# Mutating a minibinder against a Thauera phenylacetica PAS domain-containing protein

An aspartate stands out at this site on a PAS domain-containing protein from Thauera phenylacetica, placing a negative charge beside a helical patch of alanine, valine and isoleucine.

Target sequence: MVEDDPLYRTLYTASVARICPQARIEQACDGAEARARFATGDIDIVVMDLHMPVLDGAAWLAELKADPRNAELAILVISAFDELAVRVHRAAYPNVFTFPKPLRTDEFERAIRQAVSLIRVTRPQHIHRTGGDMLVDKGHLGLYVSDDPAVQRAVGDQFVLLVPHLVEELRRRICADDFRGVIDSSLDAQAAASVIGAHRAARLAHRLQIAARAQDRAVVASLHQLLAAALHEYADALAAA

Starting binder, 65 residues: SKFSSFARTFLIRIFFIFMDANFKDLEKIDNDDSLSEEEKEKKKEEVFKKIIFVIDKFKKLFKNN

The predicted pose of the binder on its target:
């Protein structure tokens, strides 16, 4: 917890203690103290203000994001300036969440629950395996797109950003005869398509993986074209909704 | 093999979009004064089943890379 205002620090600390009574809370009044406490290790979540005395929070955020050891560190940024939050968001760090200040108690508690859920999802070493089954129900596979138009729009916005990267990565690897890379990119496409209900794209990505394992250049090239079309078509459908 | 940076970022963002929607549904149920406490509990149980299913699906994705 990095906050120089003792009122907000007390409020946020009390909220964390309510949600996560077993959490160890390290507090810091400025960025220099925060860096020192972070260097001792075992920090899963950083809650920070970008405007801190001694060390600029934005500068420390950039340092945290530049270190690949922090790829799974959850960072909650609470900023009085929406413009700074937009710049942080554009940094493409997957575990950075930005919130306007003042953050209401209920909003802060929701943010902490989301960060904890992310840690549980992104750390495979901590996943306990019982039964071993994938939930495979074709009626429910990838059907977590709500009927809520705001959810559909938010999903569509993320997918529109992803599709060009998937298609170009596949094209590059196919041109290089990098069949292992084509397998890896096809798995990316399959996972992305399946979670948002793009079932035709997910099936084409699966076929592309099989063709790449067989090193079949002609089939790989054809399936790439079909997959690219299916990905763009689904992105257009989400944008039109 | 591991997901690419772009695919991992996308999957994480989609996970949070779905989780936020489910938590908002819980809040709507709690704030619906037309529901008895028993009706609220039954409706929240269905939302928790969705939450568990989303968590389990994404755990399996990241377990396999």
């Amino acid at each position: 917890m990095v906050e120089d205002d003792p009122l907000y620090r007390t409020l946020y600390t009390a909220s964390v203690a309510r949600i996560c009574p077993q959490a160890r809370i390290e507090q810091a009044c400025d960025g220099a103290e925060a860096r020192a406490r972070f260097a001792t290790g075992d920090i899963d979540i950083v809650v920070m203000d970008l405007h801190m005395p001694v060390l600029d929070g934005a500068a420390w955020l950039a340092e945290l994001k530049a270190d690949p050891r922090n790829a799974e560190l959850a960072i909650l940024v609470i900023s009085a300036f929406d413009e700074l939050a937009v710049r942080v968001h554009r940094a493409a760090y997957p575990n950075v969440f930005t919130f306007p200040k003042p953050l209401r108690t209920d909003e802060f508690e929701r943010a902490i629950r989301q960060a904890v859920s992310l840690i549980r999802v992104t750390r495979p070493q901590h996943i306990h395996r019982t039964g071993g089954d994938m939930l495979v129900d074709k009626g429910h596979l990838g059907l977590y797109v709500s009927d809520d138009p705001a959810v559909q729009r938010a999903v569509g916005d993320q997918f529109v950003l992803l599709v060009p990267h998937l298609v170009e990565e596949l094209r590059r690897r196919i041109c290089a005869d990098d069949f292992r890379g084509v397998i890896d990119s096809s798995l990316d496409a399959q996972a992305a398509a399946s979670v948002i209900g793009a079932h035709r794209a997910a099936r084409l990505a699966h076929r592309l993986q099989i063709a790449a394992r067989a090193q079949d250049r002609a089939v790989v090239a054809s399936l790439h074209q079909l997959l690219a079309a299916a990905l763009h078509e689904y992105a257009d459908a989400l944008a039109a909704a | 093999s591991k997901f690419s940076s772009f695919a991992r970022t996308f999957l994480i963002r989609i996970f949070f979009i779905f989780m936020d929607a489910n938590f908002k549904d819980l809040e709507k149920i709690d704030n619906d004064d037309s529901l008895s406490e028993e009706e609220k509990e039954k409706k929240k149980e269905e939302v928790f089943k969705k939450i568990i299913f989303v968590i389990d699906k994404f755990k399996k994705l990241f377990k396999n890379n």

All structures and outcomes here were computed, with each effect judged from a predicted interface and none measured.

That aspartate, target D188, began hydrogen-bonded to binder S4. The binder's first helix laid F10, L11, I14 and F18 across the target, while its second helix reached target Y144, A191 and V195. Every mutation was made in the binder, on the running best, which at first was the starting design.

1. A7->Y replaced a first-helix alanine that rested against target D188. The short version for A7->Y: predicted binding was worse. The tyrosine touched target L162 and D188, but the binder shifted and its S4 lost the hydrogen bonds to D188. The ring may have been too bulky for this spot.

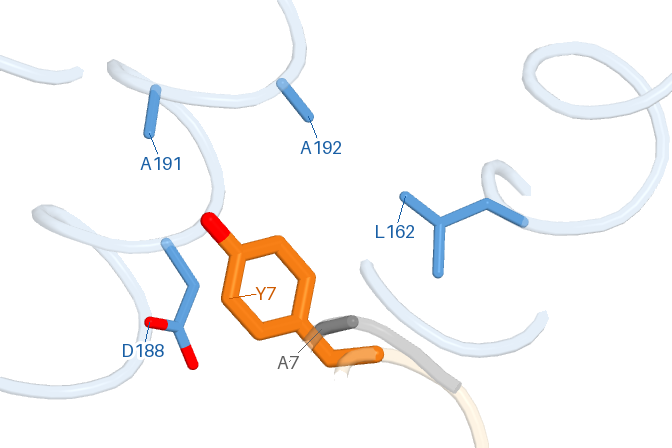
A7->Y is shown with the old side chain in gray, the new one in orange, and target L162, D188, A191 and A192 in blue. The close-ups each come from a single predicted structure, whose polar contacts are dashed; the text follows the consensus of the predictions, so the two can differ.

2. L11->T changed a first-helix leucine lying on target A191 and V195. In the L11->T mutant, the modelled bond with the target was far weaker than in the running best. The binder took a different pose, with threonine only grazing target A191, A192 and V195. A short, polar side chain probably covered this greasy patch poorly.

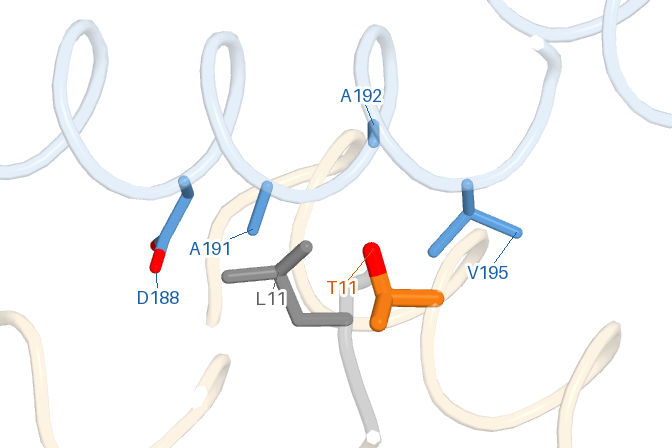
L11->T is shown with target D188, A191, A192 and V195.

3. S4->Y replaced the loop serine whose backbone and side chain both hydrogen-bonded to target D188. On this prediction, S4->Y would make binding much weaker. The tyrosine found no lasting partner, and the binder sat differently. Serine's hydroxyl lies close to its backbone, which likely let both groups engage one aspartate.

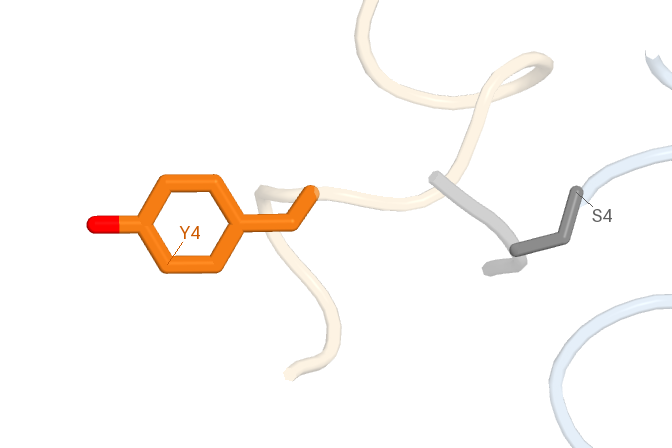
S4->Y is shown with the old binder laid onto the new pose and no target residue near enough to draw.

4. S4->N + F58->M altered that same partner of target D188, along with a second-helix phenylalanine resting on target V195. This pair tended to worsen predicted binding greatly. In a different pose, the asparagine held no steady contact and the methionine merely brushed target V121 and L141. Either lost interaction could have been responsible.

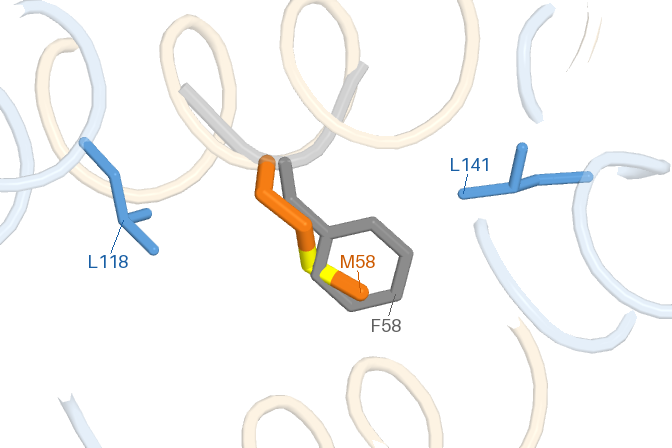
F58->M is shown with target L118 and L141, the old binder laid onto the new pose.

5. R8->P + L61->Y replaced a first-helix arginine, salt-bridged to target E72, and a second-helix leucine touching target A191. Following R8->P + L61->Y, the modelled complex was far less stable. Proline lay against target D188, tyrosine skimmed A191, and binder S4 lost its hydrogen bonds to D188. Proline has neither a charge nor a backbone NH, so it may have cost both the salt bridge and local helix geometry, though it was not tested alone.

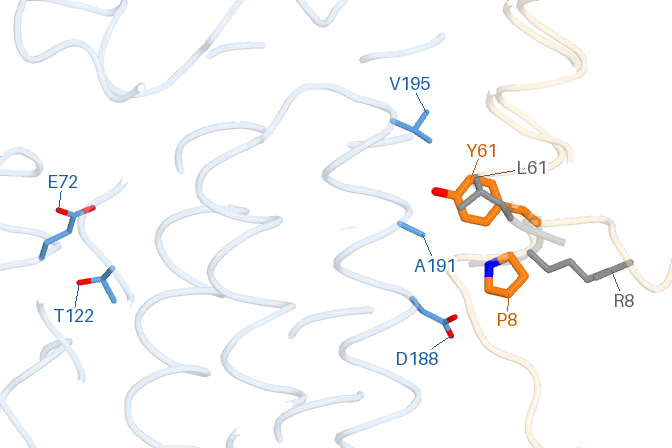
R8->P + L61->Y is shown with target E72, T122, D188, A191 and V195.

6. L11->F + L61->Y exchanged two leucines that touched target A191, the first also reaching V195. For this mutant, the interface was predicted to bind about the same. Phenylalanine settled on target A191 and A192, while tyrosine lightly met D188 and A191. Binder S4 traded one hydrogen bond to target D188 for one to E169. Position 11 apparently accepted another large hydrophobic residue, although the two mutations might have offset each other. Neither was kept.

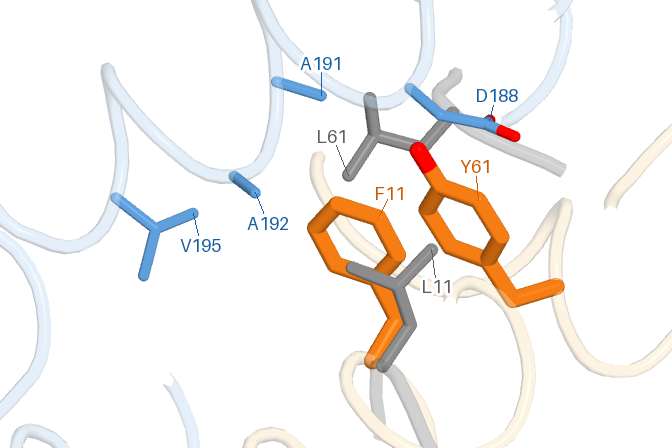
L11->F + L61->Y is shown with target D188, A191, A192 and V195, the old binder laid onto the new pose.

7. D20->P + V54->T changed a first-helix aspartate that grazed target R110 and a second-helix valine set against target Y144. The short version for this pair: predicted binding was far worse. The binder could not be placed reliably, so no new contacts could be read. A proline within a helix and a polar group beside an aromatic ring were both plausible causes.

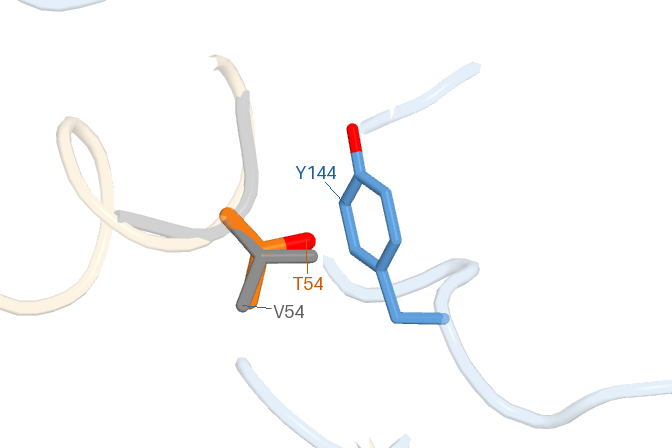
V54->T is shown with target Y144, the mutant laid onto the earlier design's pose.

8. F6->H + A7->L changed first-helix neighbors that touched target H165 and D188, respectively. In this mutant, the computed bond with the target was stronger than in the running best, and both mutations were carried forward. Histidine stayed on target H165, and leucine reached A192 as well as D188. The pose shifted, taking binder L11 off target A191. Leucine may have filled space that tyrosine's rigid ring fitted badly, but the gain could not be assigned to either mutation alone.

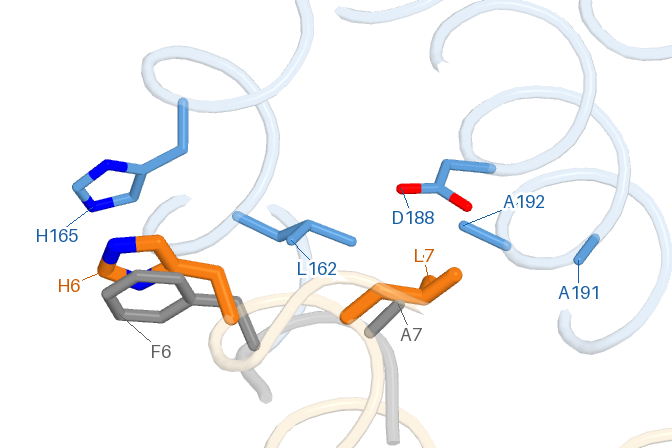
F6->H + A7->L is shown with target L162, H165, D188, A191 and A192.

9. K57->Y + F58->L altered the second helix, where the lysine now lacked a steady partner and the phenylalanine still lay on target V195. On this prediction, the pair would make binding weaker. Tyrosine met target L141 and V195, while leucine held no lasting contact. The new ring seemingly did not make up for the old one, though their effects were not separated.

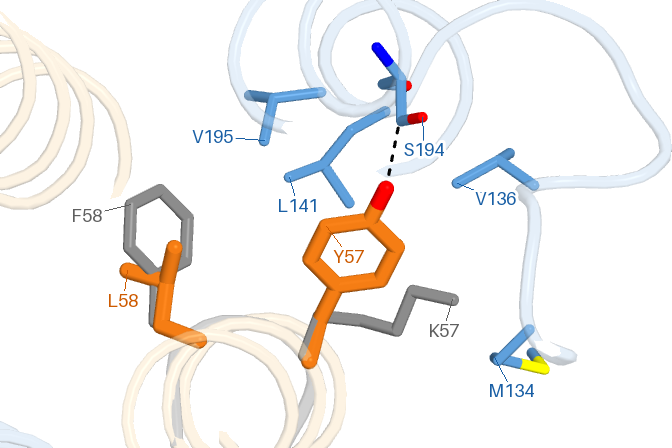
K57->Y + F58->L is shown with target M134, V136, L141, S194 and V195, the old binder laid onto the new pose.

10. F18->E replaced a first-helix phenylalanine that, in the running best, leaned on target V155. This mutation tended to worsen modelled binding sharply. Glutamate lay against target L143 instead, and binder F58 came off target V195. Burying a charge among hydrophobic residues is costly, which probably explained the loss.

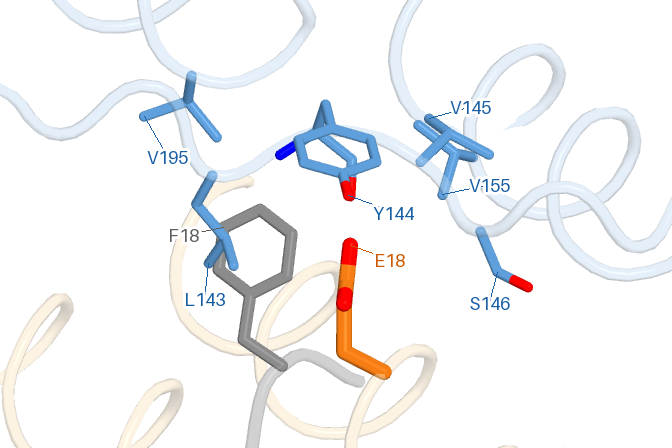
F18->E is shown with target L143, Y144, V145, S146, V155 and V195.

11. D20->P came alone this time, at an aspartate that now formed a salt bridge with target R110 and a hydrogen bond with Q114. Following D20->P, the predicted complex was much less stable. Proline had no steady partner, and binder F58 again left target V195. This mutation was therefore harmful by itself in this design, perhaps through lost polar contacts, a distorted helix, or both.

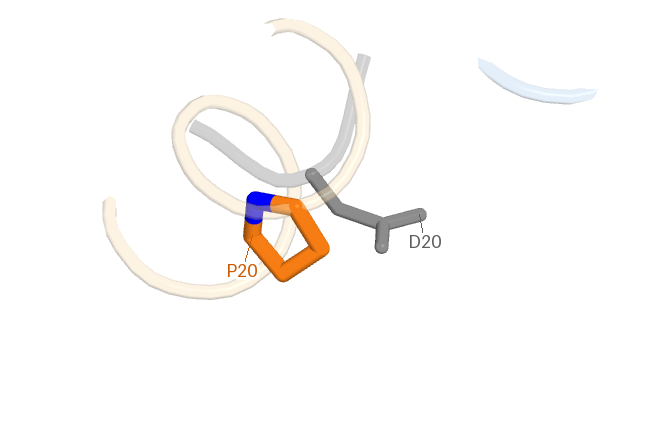
D20->P is shown with the old binder laid onto the new pose and no target residue near enough to draw.

12. F15->V + K60->Y changed one residue in each helix, neither in steady contact with the target. For this mutant, the interface was expected to bind far worse. The new residues made no lasting contact either, yet the pose shifted, parting binder F3 from target A191 and binder F10 from target I196. The contacts did not explain so large an effect; altered packing within the binder was one possibility.

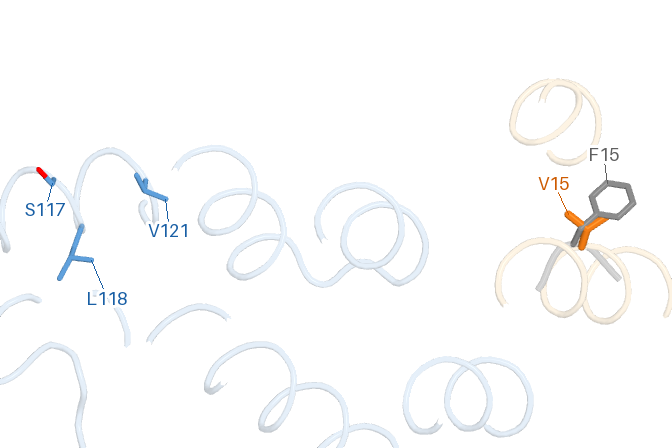
F15->V is shown with target S117, L118 and V121.

13. R13->N replaced a first-helix arginine that lay against target Q158 and hydrogen-bonded to it. The short version for R13->N: little or no predicted change. Asparagine kept both interactions, and a shift brought binder S5 to target D106 and binder R8 to target P102 and E107. Hydrogen bonding to the neutral glutamine seemed to matter more than charge. The mutation was not kept.

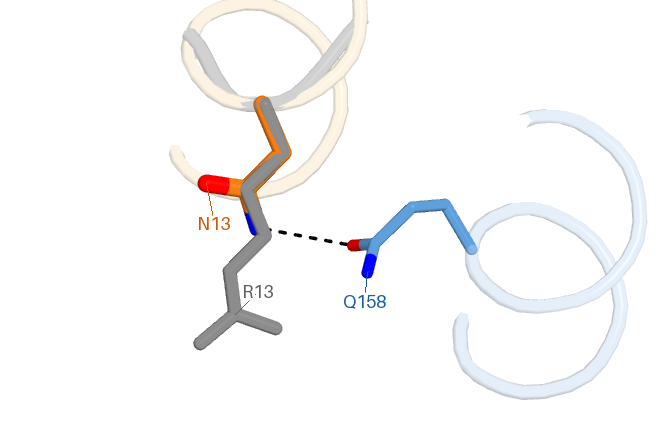
R13->N is shown with target Q158, the old binder laid onto the new pose.

14. L61->W changed the second-helix leucine that now rested on target V195. In the L61->W mutant, the modelled bond with the target was far weaker than in the running best. Tryptophan touched target L141 as well as V195, but the binder shifted and its F10 left target I196. The large indole may have fitted only by unsettling the rest of the interface.

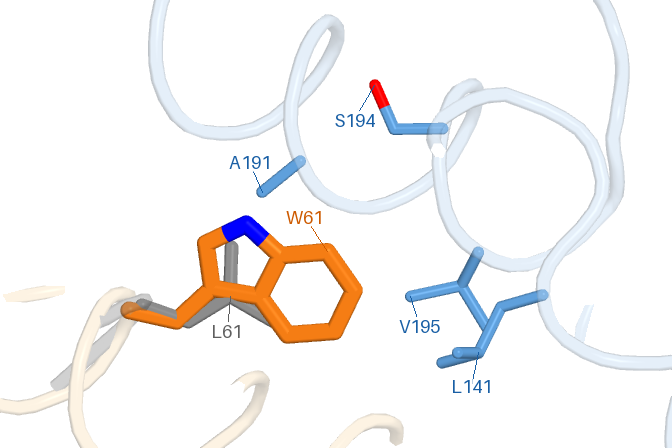
L61->W is shown with target L141, A191, S194 and V195, the old binder laid onto the new pose.

15. F62->M replaced a second-helix phenylalanine with no lasting partner on the target. On this prediction, F62->M would make binding stronger, and it was carried forward. Methionine had no steady partner either, so direct contacts did not explain the gain. The pose shifted, perhaps because a flexible side chain let the binder's helices settle differently.

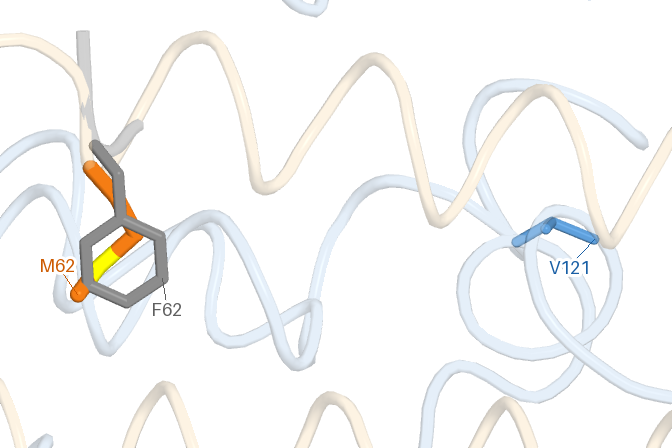
F62->M is shown with target V121.

The overall best design carried F6->H + A7->L + F62->M. It was predicted to bind better than the start, with a confidently modelled interface.

Final binder: SKFSSHLRTFLIRIFFIFMDANFKDLEKIDNDDSLSEEEKEKKKEEVFKKIIFVIDKFKKLMKNN

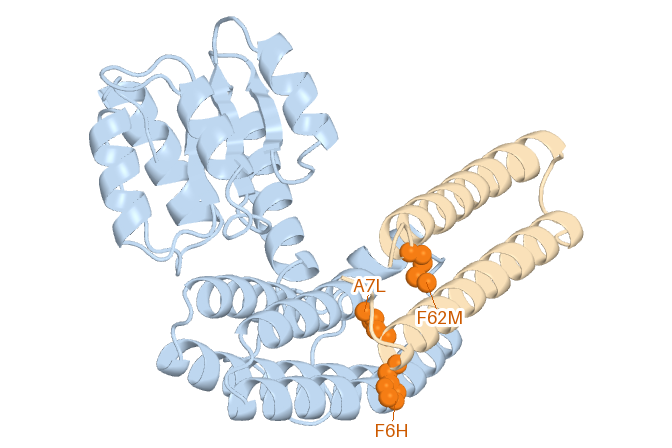
The final complex is shown with the target pale blue, the binder pale orange, and the side chains from F6->H + A7->L + F62->M as orange spheres.

Overall, the predictions favored a small hydrogen-bonding residue, binder S4, at target D188. Beside it they favored binder H6 and L7 as a pair, the histidine on target H165 and the leucine on D188 and A192. The final hydrophobic face set binder F10 on target F159, L162 and A192, binder I14 and I17 on target V155 and A154, and binder F18 on target Y144, V145 and V155. Of those four positions, only 18 was tested.

The predictions also favored a large hydrophobic residue at binder position 11, aspartate over proline at 20, and methionine over phenylalanine at 62. Either arginine or asparagine at binder position 13 suited target Q158. Keeping binder F58 on target V195 looked preferable, though only paired mutations tested it. The changes to avoid, on these predictions, were prolines in the binder's first helix, tyrosine at 4 or 7, tryptophan at 61, a small polar residue at 11 and a negative charge at 18.